# Mutating a nanobody against sporulation protein YqfC

How does a nanobody grip a surface where oily side chains sit among polar groups? The site here, on sporulation protein YqfC from a Clostridiales bacterium, is made of strands and loops that mix isoleucines and a tyrosine with charged residues and backbone. Covering the greasy parts can pay, but any polar group buried along the way needs a partner to replace the water it loses.

The target: MNKKNDLKKDISDAFEIPKEIVLDMPFISLRGNNEAVVENYKGIIEYSSEKIRINTTIGILKFTGSKLAIKCIDLNNIIIIGCISQMEFL

The starting nanobody: QVQLQESGGGLVQPGGSLRLSCAASGSISDFILMGWYRQAPGKQRELVAAIIGDDNYVYADSVKGRFTISRDNAKNTVYLQMNSLKPEDTAVYYCTAQDKSTVRQYWGQGTQVTVSS

A model of the two together, with the target as the first chain:
Amino acid sequence: MNKKNDLKKDISDAFEIPKEIVLDMPFISLRGNNEAVVENYKGIIEYSSEKIRINTTIGILKFTGSKLAIKCIDLNNIIIIGCISQMEFL
Amino acid sequence: QVQLQESGGGLVQPGGSLRLSCAASGSISDFILMGWYRQAPGKQRELVAAIIGDDNYVYADSVKGRFTISRDNAKNTVYLQMNSLKPEDTAVYYCTAQDKSTVRQYWGQGTQVTVSS
């Protein structure tokens, strides 16, 4: 990993990665197995207490578990709570 | 194609109430999300309230206890009851719905809500 400096703006302008993809990449954080924060999501494909599927620029993100619910949502972020047993990209 | 039509906006005094309605029409009627966002001049569009699936209700902190979202699935209509309105609630309110099968997000044209100072 090269934390150069810089990389984000100079190199994306220099032709390697389209800016929209770099700026729109999902960021996913887990707090134990009870909470997941998905930043930069693109929509909800499926919601139930056992399965939640979220659209992202890099594919469909699927959470499997029990008592799943969406605690918080805004234009860019979604917070899933419950007992998460599995997370996978489809 | 799906069309969303908002109604119920207008001018109201502080402390007053309004009820917004949004009816969906067109070829799709099964939505995983229906809800309301708002945008005040010079600000980003922000969530007000949404219903996800059958029973997941989400509200912005700024409206909890004052606004209530509901829907009538037989009419493909979502409602926003807005009570105890404040000047900071002044905004264009947009209805939105996300189609369950295609994941497409639809937006209405917006309805103005103005809470007079």
């Amino acid at each position: 990993m090269n934390k150069k400096n810089d990389l984000k703006k100079d190199i994306s302008d220099a032709f390697e990665i389209p800016k929209e993809i770099v700026l729109d990449m999902p960021f996913i954080s887990l707090r134990g197995n009870n909470e997941a924060v998905v930043e930069n999501y693109k929509g909800i494909i499926e919601y139930s207490s056992e399965k939640i599927r979220i659209n992202t620029t890099i594919g469909i993100l699927k959470f499997t578990g029990s008592k799943l619910a969406i605690k918080c949502i805004d234009l860019n972020n979604i917070i899933i709570i419950g007992c998460i047993s599995q997370m996978e990209f489809l | 194609q799906v069309q969303l039509q908002e109604s119920g906006g207008g001018l109201v005094q502080p402390g007053g109430s309004l009820r917004l309605s949004c009816a969906a029409s067109g070829s799709i009627s099964d939505f995983i999300l229906m809800g309301w966002y708002r945008q005040a001049p010079g600000k980003q569009r922000e969530l007000v309230a949404a219903i996800i699936g059958d029973d997941n209700y989400v509200y912005a902190d700024s409206v909890k206890g004052r606004f209530t979202i509901s829907r009538d699935n037989a009419k493909n209509t979502v409602y926003l009851q807005m009570n105890s309105l404040k000047p900071e609630d002044t905004a264009v309110y947009y209805c939105t719905a996300q189609d369950k099968s295609t994941v497409r997000q639809y937006w209405g044209q917006g309805t103005q809500v103005t809470v007079s100072s």

All structures and outcomes here are computed from models of the interface rather than measured. Numbering runs sequentially along each chain, without an antibody scheme.

At the start, the binder's CDR2 loop lies against target I44, Y47, I70, C72 and I73. CDR1 meets target I44 and E46, CDR3 meets target G43, I44 and I45, and the framework covers target I73 and L75. Each candidate mutates the running best, initially this starting design.

1. When V103F is modeled, the complex is destabilized. The binder's V103, in CDR3, rests against target I45, while the phenylalanine variant cannot be placed reliably on the target. The ring may be too large for this spot, and valine stays.

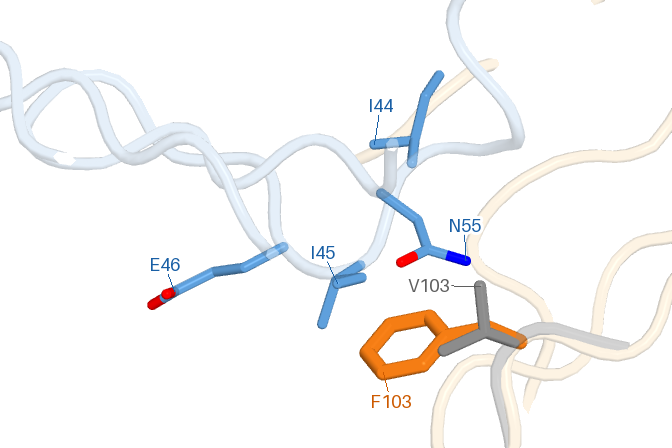
V103F overlaid on the earlier pose near target I44, I45, E46 and N55, with the old side chain gray, the new one orange and target residues blue. Dashes in these pictures mark polar contacts in a single prediction; the text follows the consensus of the predictions, so the two can differ.

2. Were the binder to take on V58W + Q98V, the predicted result would be a loss of binding. V58 in CDR2 touches target C72, while Q98 in CDR3 lies along target G43 and I44 and hydrogen-bonds to the I44 backbone. No dependable pose emerges. Tryptophan adds bulk and valine has no side-chain hydrogen bonding to offer, so either could be responsible.

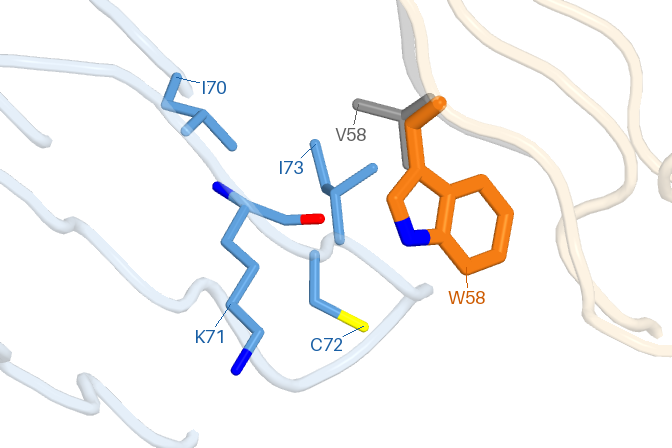
V58W overlaid on the earlier pose, beside target I70, K71, C72 and I73.

3. Benchmarked against the running best, the D55T variant ranks higher for predicted binding. This CDR2 position only grazes target Y47 before and after, so its contacts do not explain the gain. Shedding a charge beside the ring, or steadying the loop, might help. D55T is carried forward.

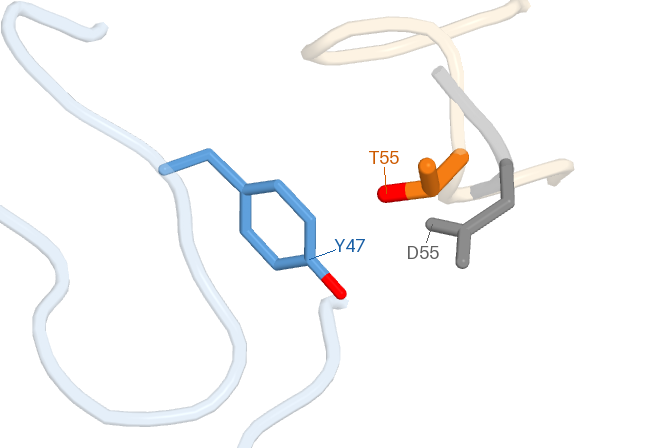
D55T beside target Y47.

4. L33V + V58T is expected to weaken binding sharply. L33 in CDR1 brushes target I44 and I73, and V58 now sits against both target I70 and C72. The variant has no trustworthy placement. Shortening L33 or bringing a hydroxyl to a nonpolar contact could each be costly, and both mutations are dropped.

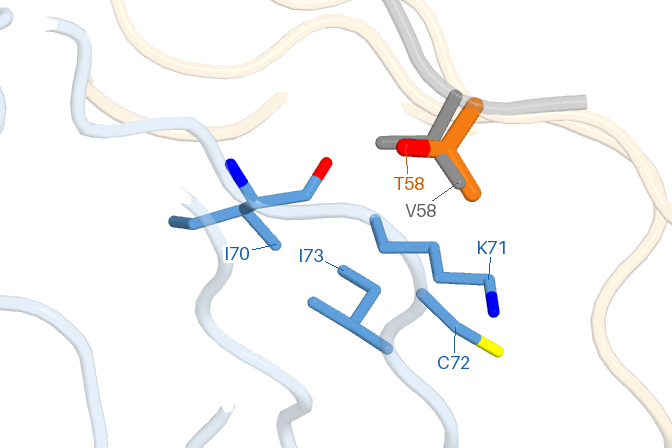
V58T with target I70, K71, C72 and I73.

5. When D54E is modeled, the complex is about as stable as before. Neither acid makes lasting contact with the target from this CDR2 position, which fits the indifference to an extra methylene. Binder I32 loses its contact with target E46 at no evident cost. The running best keeps D54.

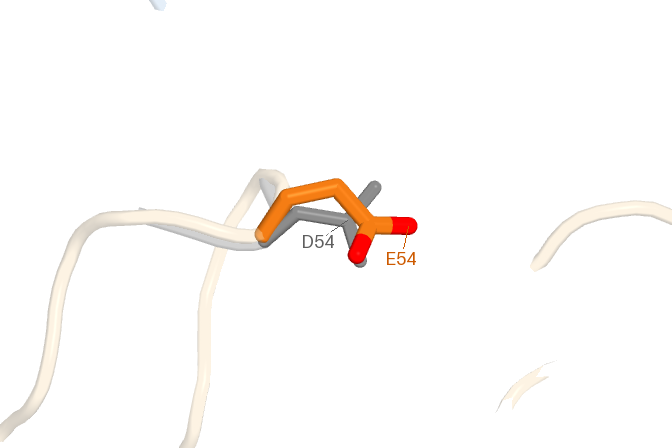
D54E, with no target residue near enough to draw.

6. With I32V + N56W, the predicted result is a large loss of binding. I32 in CDR1 leans on target I44 and E46. N56 in CDR2 nestles against target Y47 and I70, hydrogen-bonding to Y47 and to the I70 backbone. The variant finds no convincing pose. An indole is unlikely to reproduce those bonds, though trimming I32 may also contribute.

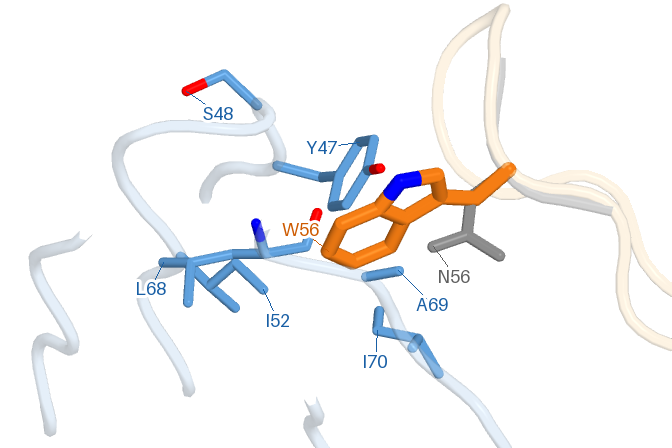
N56W overlaid on the earlier pose, near target Y47, A69 and I70.

7. Compared with the running best, G53S ranks lower for predicted binding. The CDR2 glycine just skims target Y47, whereas serine presses against it. More contact need not be better: a side chain here may crowd the tyrosine or disfavor a loop shape that glycine allows.

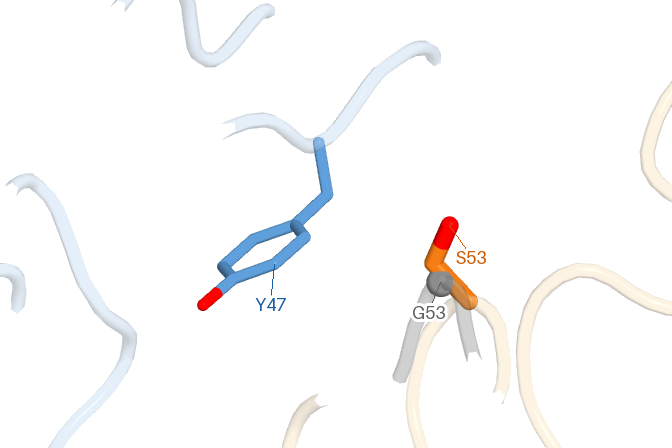
G53S next to target Y47.

8. I52M is expected to weaken binding greatly. The binder's I52 reaches from CDR2 into a cluster of target I44, Y47, I70 and I73, and with methionine the pose becomes uncertain. Methionine is also hydrophobic, but it is unbranched and flexible, which suggests that this cluster needs the right shape as well.

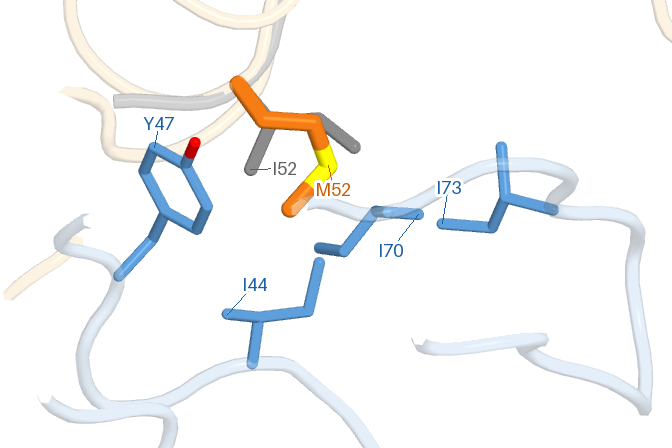
I52M overlaid on the earlier pose, among target I44, Y47, I70 and I73.

9. Modeling V103T leaves the stability of the complex essentially unchanged. In the running best, V103 rests on target G43, while threonine makes only glancing contacts with target K42 through I45 and N55. Given the phenylalanine result, size seems to matter more here than polarity. Valine is retained.

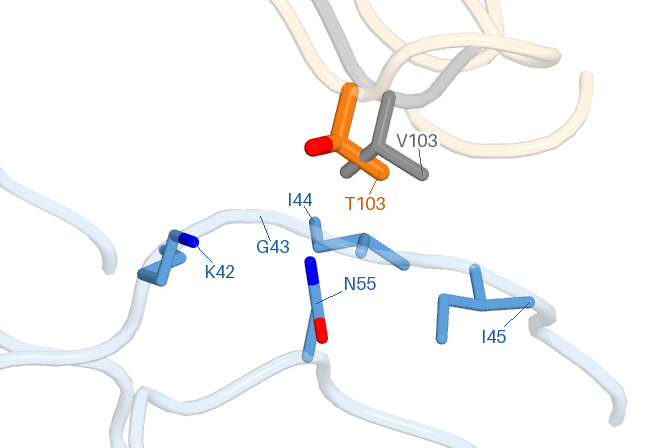
V103T near target K42, G43, I44, I45 and N55.

10. Were the binder to adopt N56Q, it would be predicted to bind much more weakly. Glutamine keeps the amide, yet the variant has no reliable pose. The extra methylene probably carries that amide past the point where it can bond to both target Y47 and the I70 backbone.

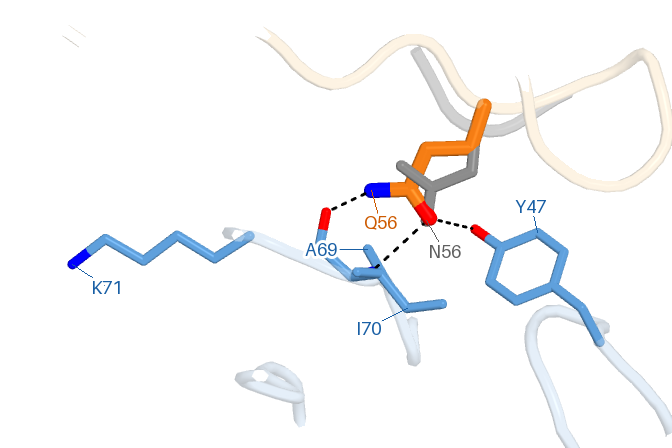
N56Q with target Y47, A69, I70 and K71.

11. Set against the running best, T55L ranks lower for predicted binding. Threonine's light touch on target Y47 disappears, and binder V58 loses its contact with target I70. The larger, greasier leucine gains no steady contact and may shift CDR2 instead.

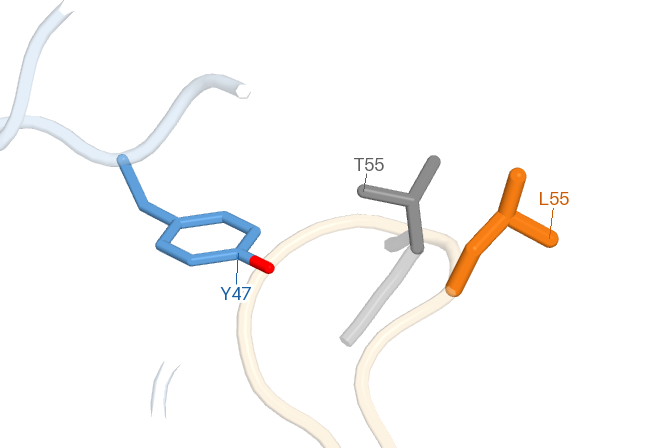
T55L near target Y47.

12. G53E is expected to reduce binding substantially. Glutamate lies against target Y47, which glycine only skimmed. Binder I32 gains contact with target I45 and binder R45 with target L75, but binder I52 loses target I73 and N56 loses its packing against target I70. The new side chain appears to push CDR2 out of its seat.

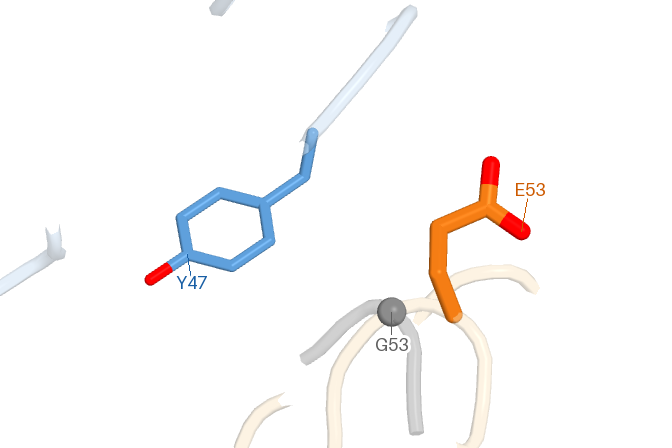
G53E alongside target Y47.

13. When T55Y is modeled, the complex is strongly destabilized. Tyrosine gives up threonine's faint contact with target Y47 and finds no lasting replacement. So small a contact change hardly explains the drop, although leucine and tyrosine together suggest that bulk is unwelcome here.

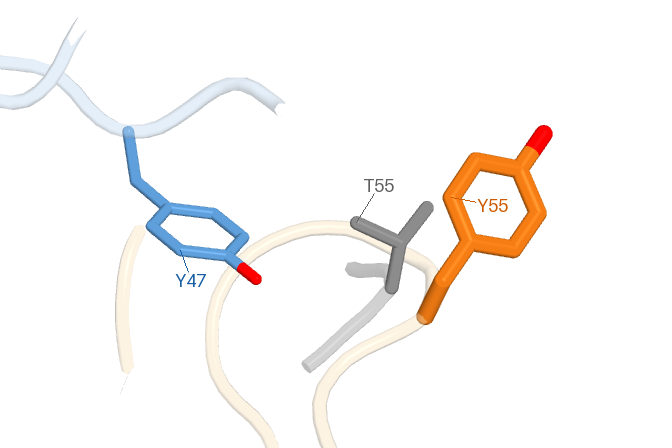
T55Y near target Y47.

14. With N56G + Q98N, the binder would suffer a large predicted loss of binding. Glycine removes the amide that bonds to target Y47 and the I70 backbone, while asparagine shortens the reach toward the target I44 backbone. No credible pose results, and the two effects cannot be separated.

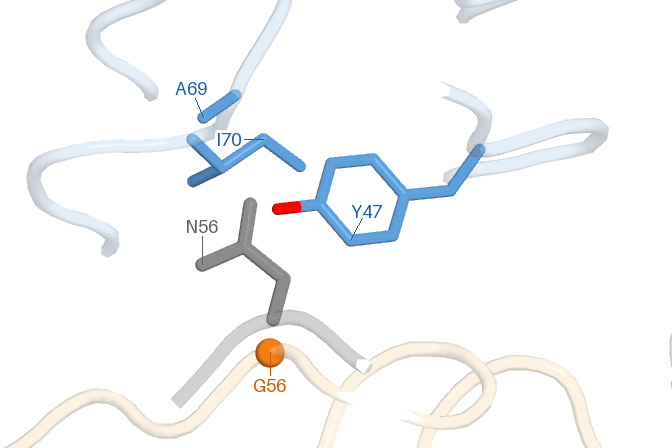
N56G with target Y47, A69 and I70.

15. Benchmarked against the running best, I32L + T55I ranks far lower for predicted binding. The first mutation moves the branch point of a side chain touching target I44 and E46, and the second replaces a hydroxyl with an ethyl group near target Y47. The variant cannot be positioned with confidence, and either change could be the cause.

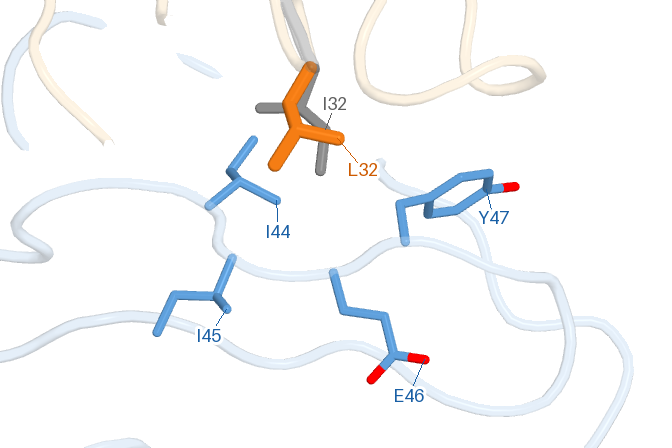
I32L overlaid on the earlier pose, by target I44, I45, E46 and Y47.

16. I32P + G53R is expected to leave binding roughly as it is. The nanobody sits differently, however: P32 and R53 both meet target L75, whereas I32 touched target I44 and E46 and G53 skimmed target Y47. The tie therefore says little about whether either residue suits the original pose, and neither is kept.

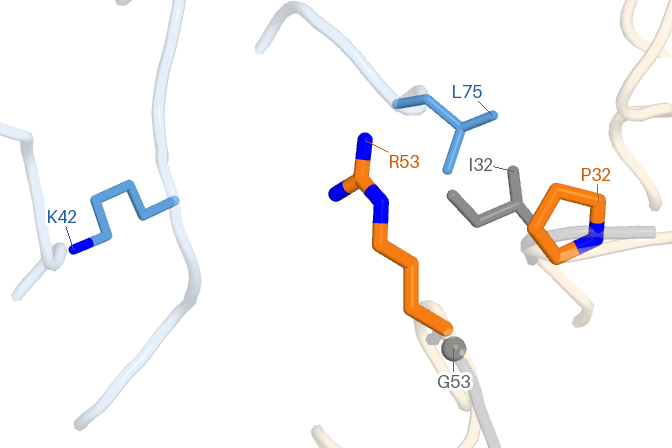
I32P + G53R near target K42 and L75, with the old binder overlaid on the new pose.

17. When M34L is modeled, the complex is stabilized. Neither side chain at this CDR1 position makes steady contact with the target, and binder I32 loses its contact with target E46, so the interface offers no explanation. This position usually faces the nanobody's core, where leucine may support the loops differently. M34L joins the running best.

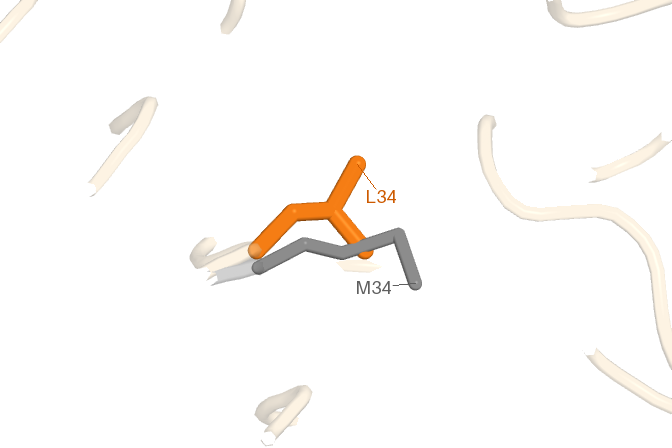
M34L, with no target residue near enough to draw.

18. Were the binder to take on I52N, the predicted result would be a severe loss of binding. The variant has no dependable pose. Asparagine offers a smaller, polar side chain to target I44, Y47, I70 and I73, and like methionine it probably fails to fill the space as isoleucine does.

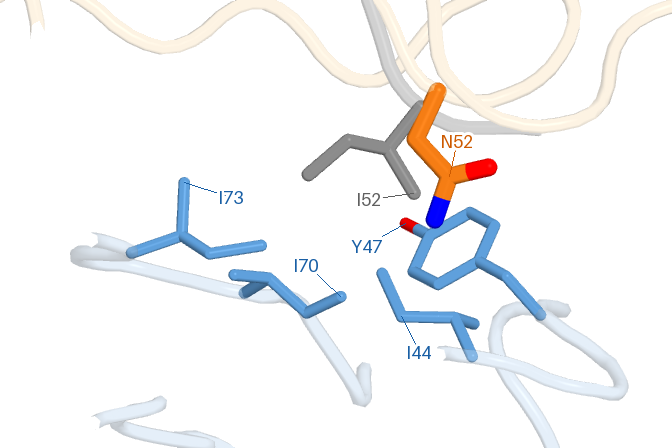
I52N overlaid on the earlier pose, among target I44, Y47, I70 and I73.

19. Compared with the running best, I28L + K100R ranks higher for predicted binding. Position 28 in CDR1 has no steady target contact before or after, and in CDR3 arginine gives up lysine's slight touch on target I45. The contacts do not account for the gain, and neither mutation can be credited alone. Both are kept.

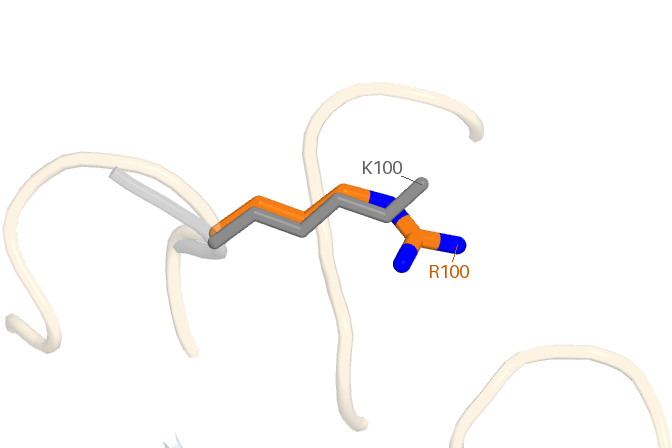
K100R, with no target residue near enough to draw.

The best design overall carries I28L + M34L + D55T + K100R. Its predicted binding is far better than the starting design's, and its modeled interface is moderately confident.

The final sequence: QVQLQESGGGLVQPGGSLRLSCAASGSLSDFILLGWYRQAPGKQRELVAAIIGDTNYVYADSVKGRFTISRDNAKNTVYLQMNSLKPEDTAVYYCTAQDRSTVRQYWGQGTQVTVSS

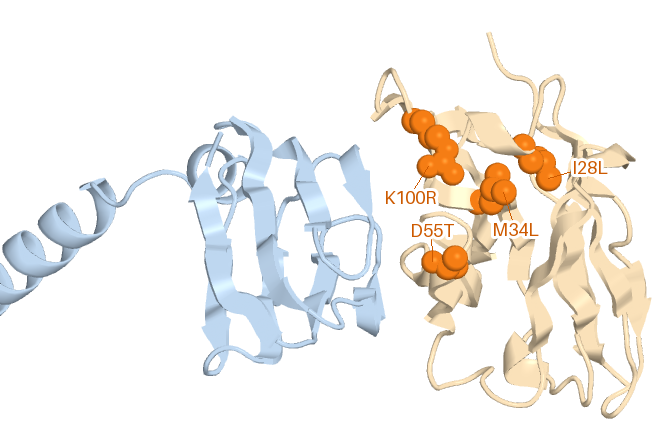
The final complex, with the target pale blue, the binder pale orange and side chains that differ from the start as orange spheres.

So what does this target want? The predictions favor a closely fitted CDR2: a branched, hydrophobic isoleucine at binder position 52 for target I44, Y47, I70 and I73, and an asparagine at 56 to hydrogen-bond with target Y47 and the I70 backbone. Nearby, they favor glycine at 53 and a small, neutral threonine at 55.

Around that center, the favored design keeps I32 against target I44 and E46, V58 against target I70 and C72, and Q98 bonded to the target I44 backbone, though these binder positions were only changed in pairs. Position 103 suits a compact valine or threonine. The framework, never mutated, supplies L47 for target I73 and the aromatic Y37 and W107 for target L75.

The predictions argue against bulk at binder positions 55 and 103, side chains that press on target Y47 from 53, and even similar-looking replacements at 52 and 56. They favor leaving the main contacts intact and tuning the residues around them, since every retained mutation lies at the edge of the interface or away from it.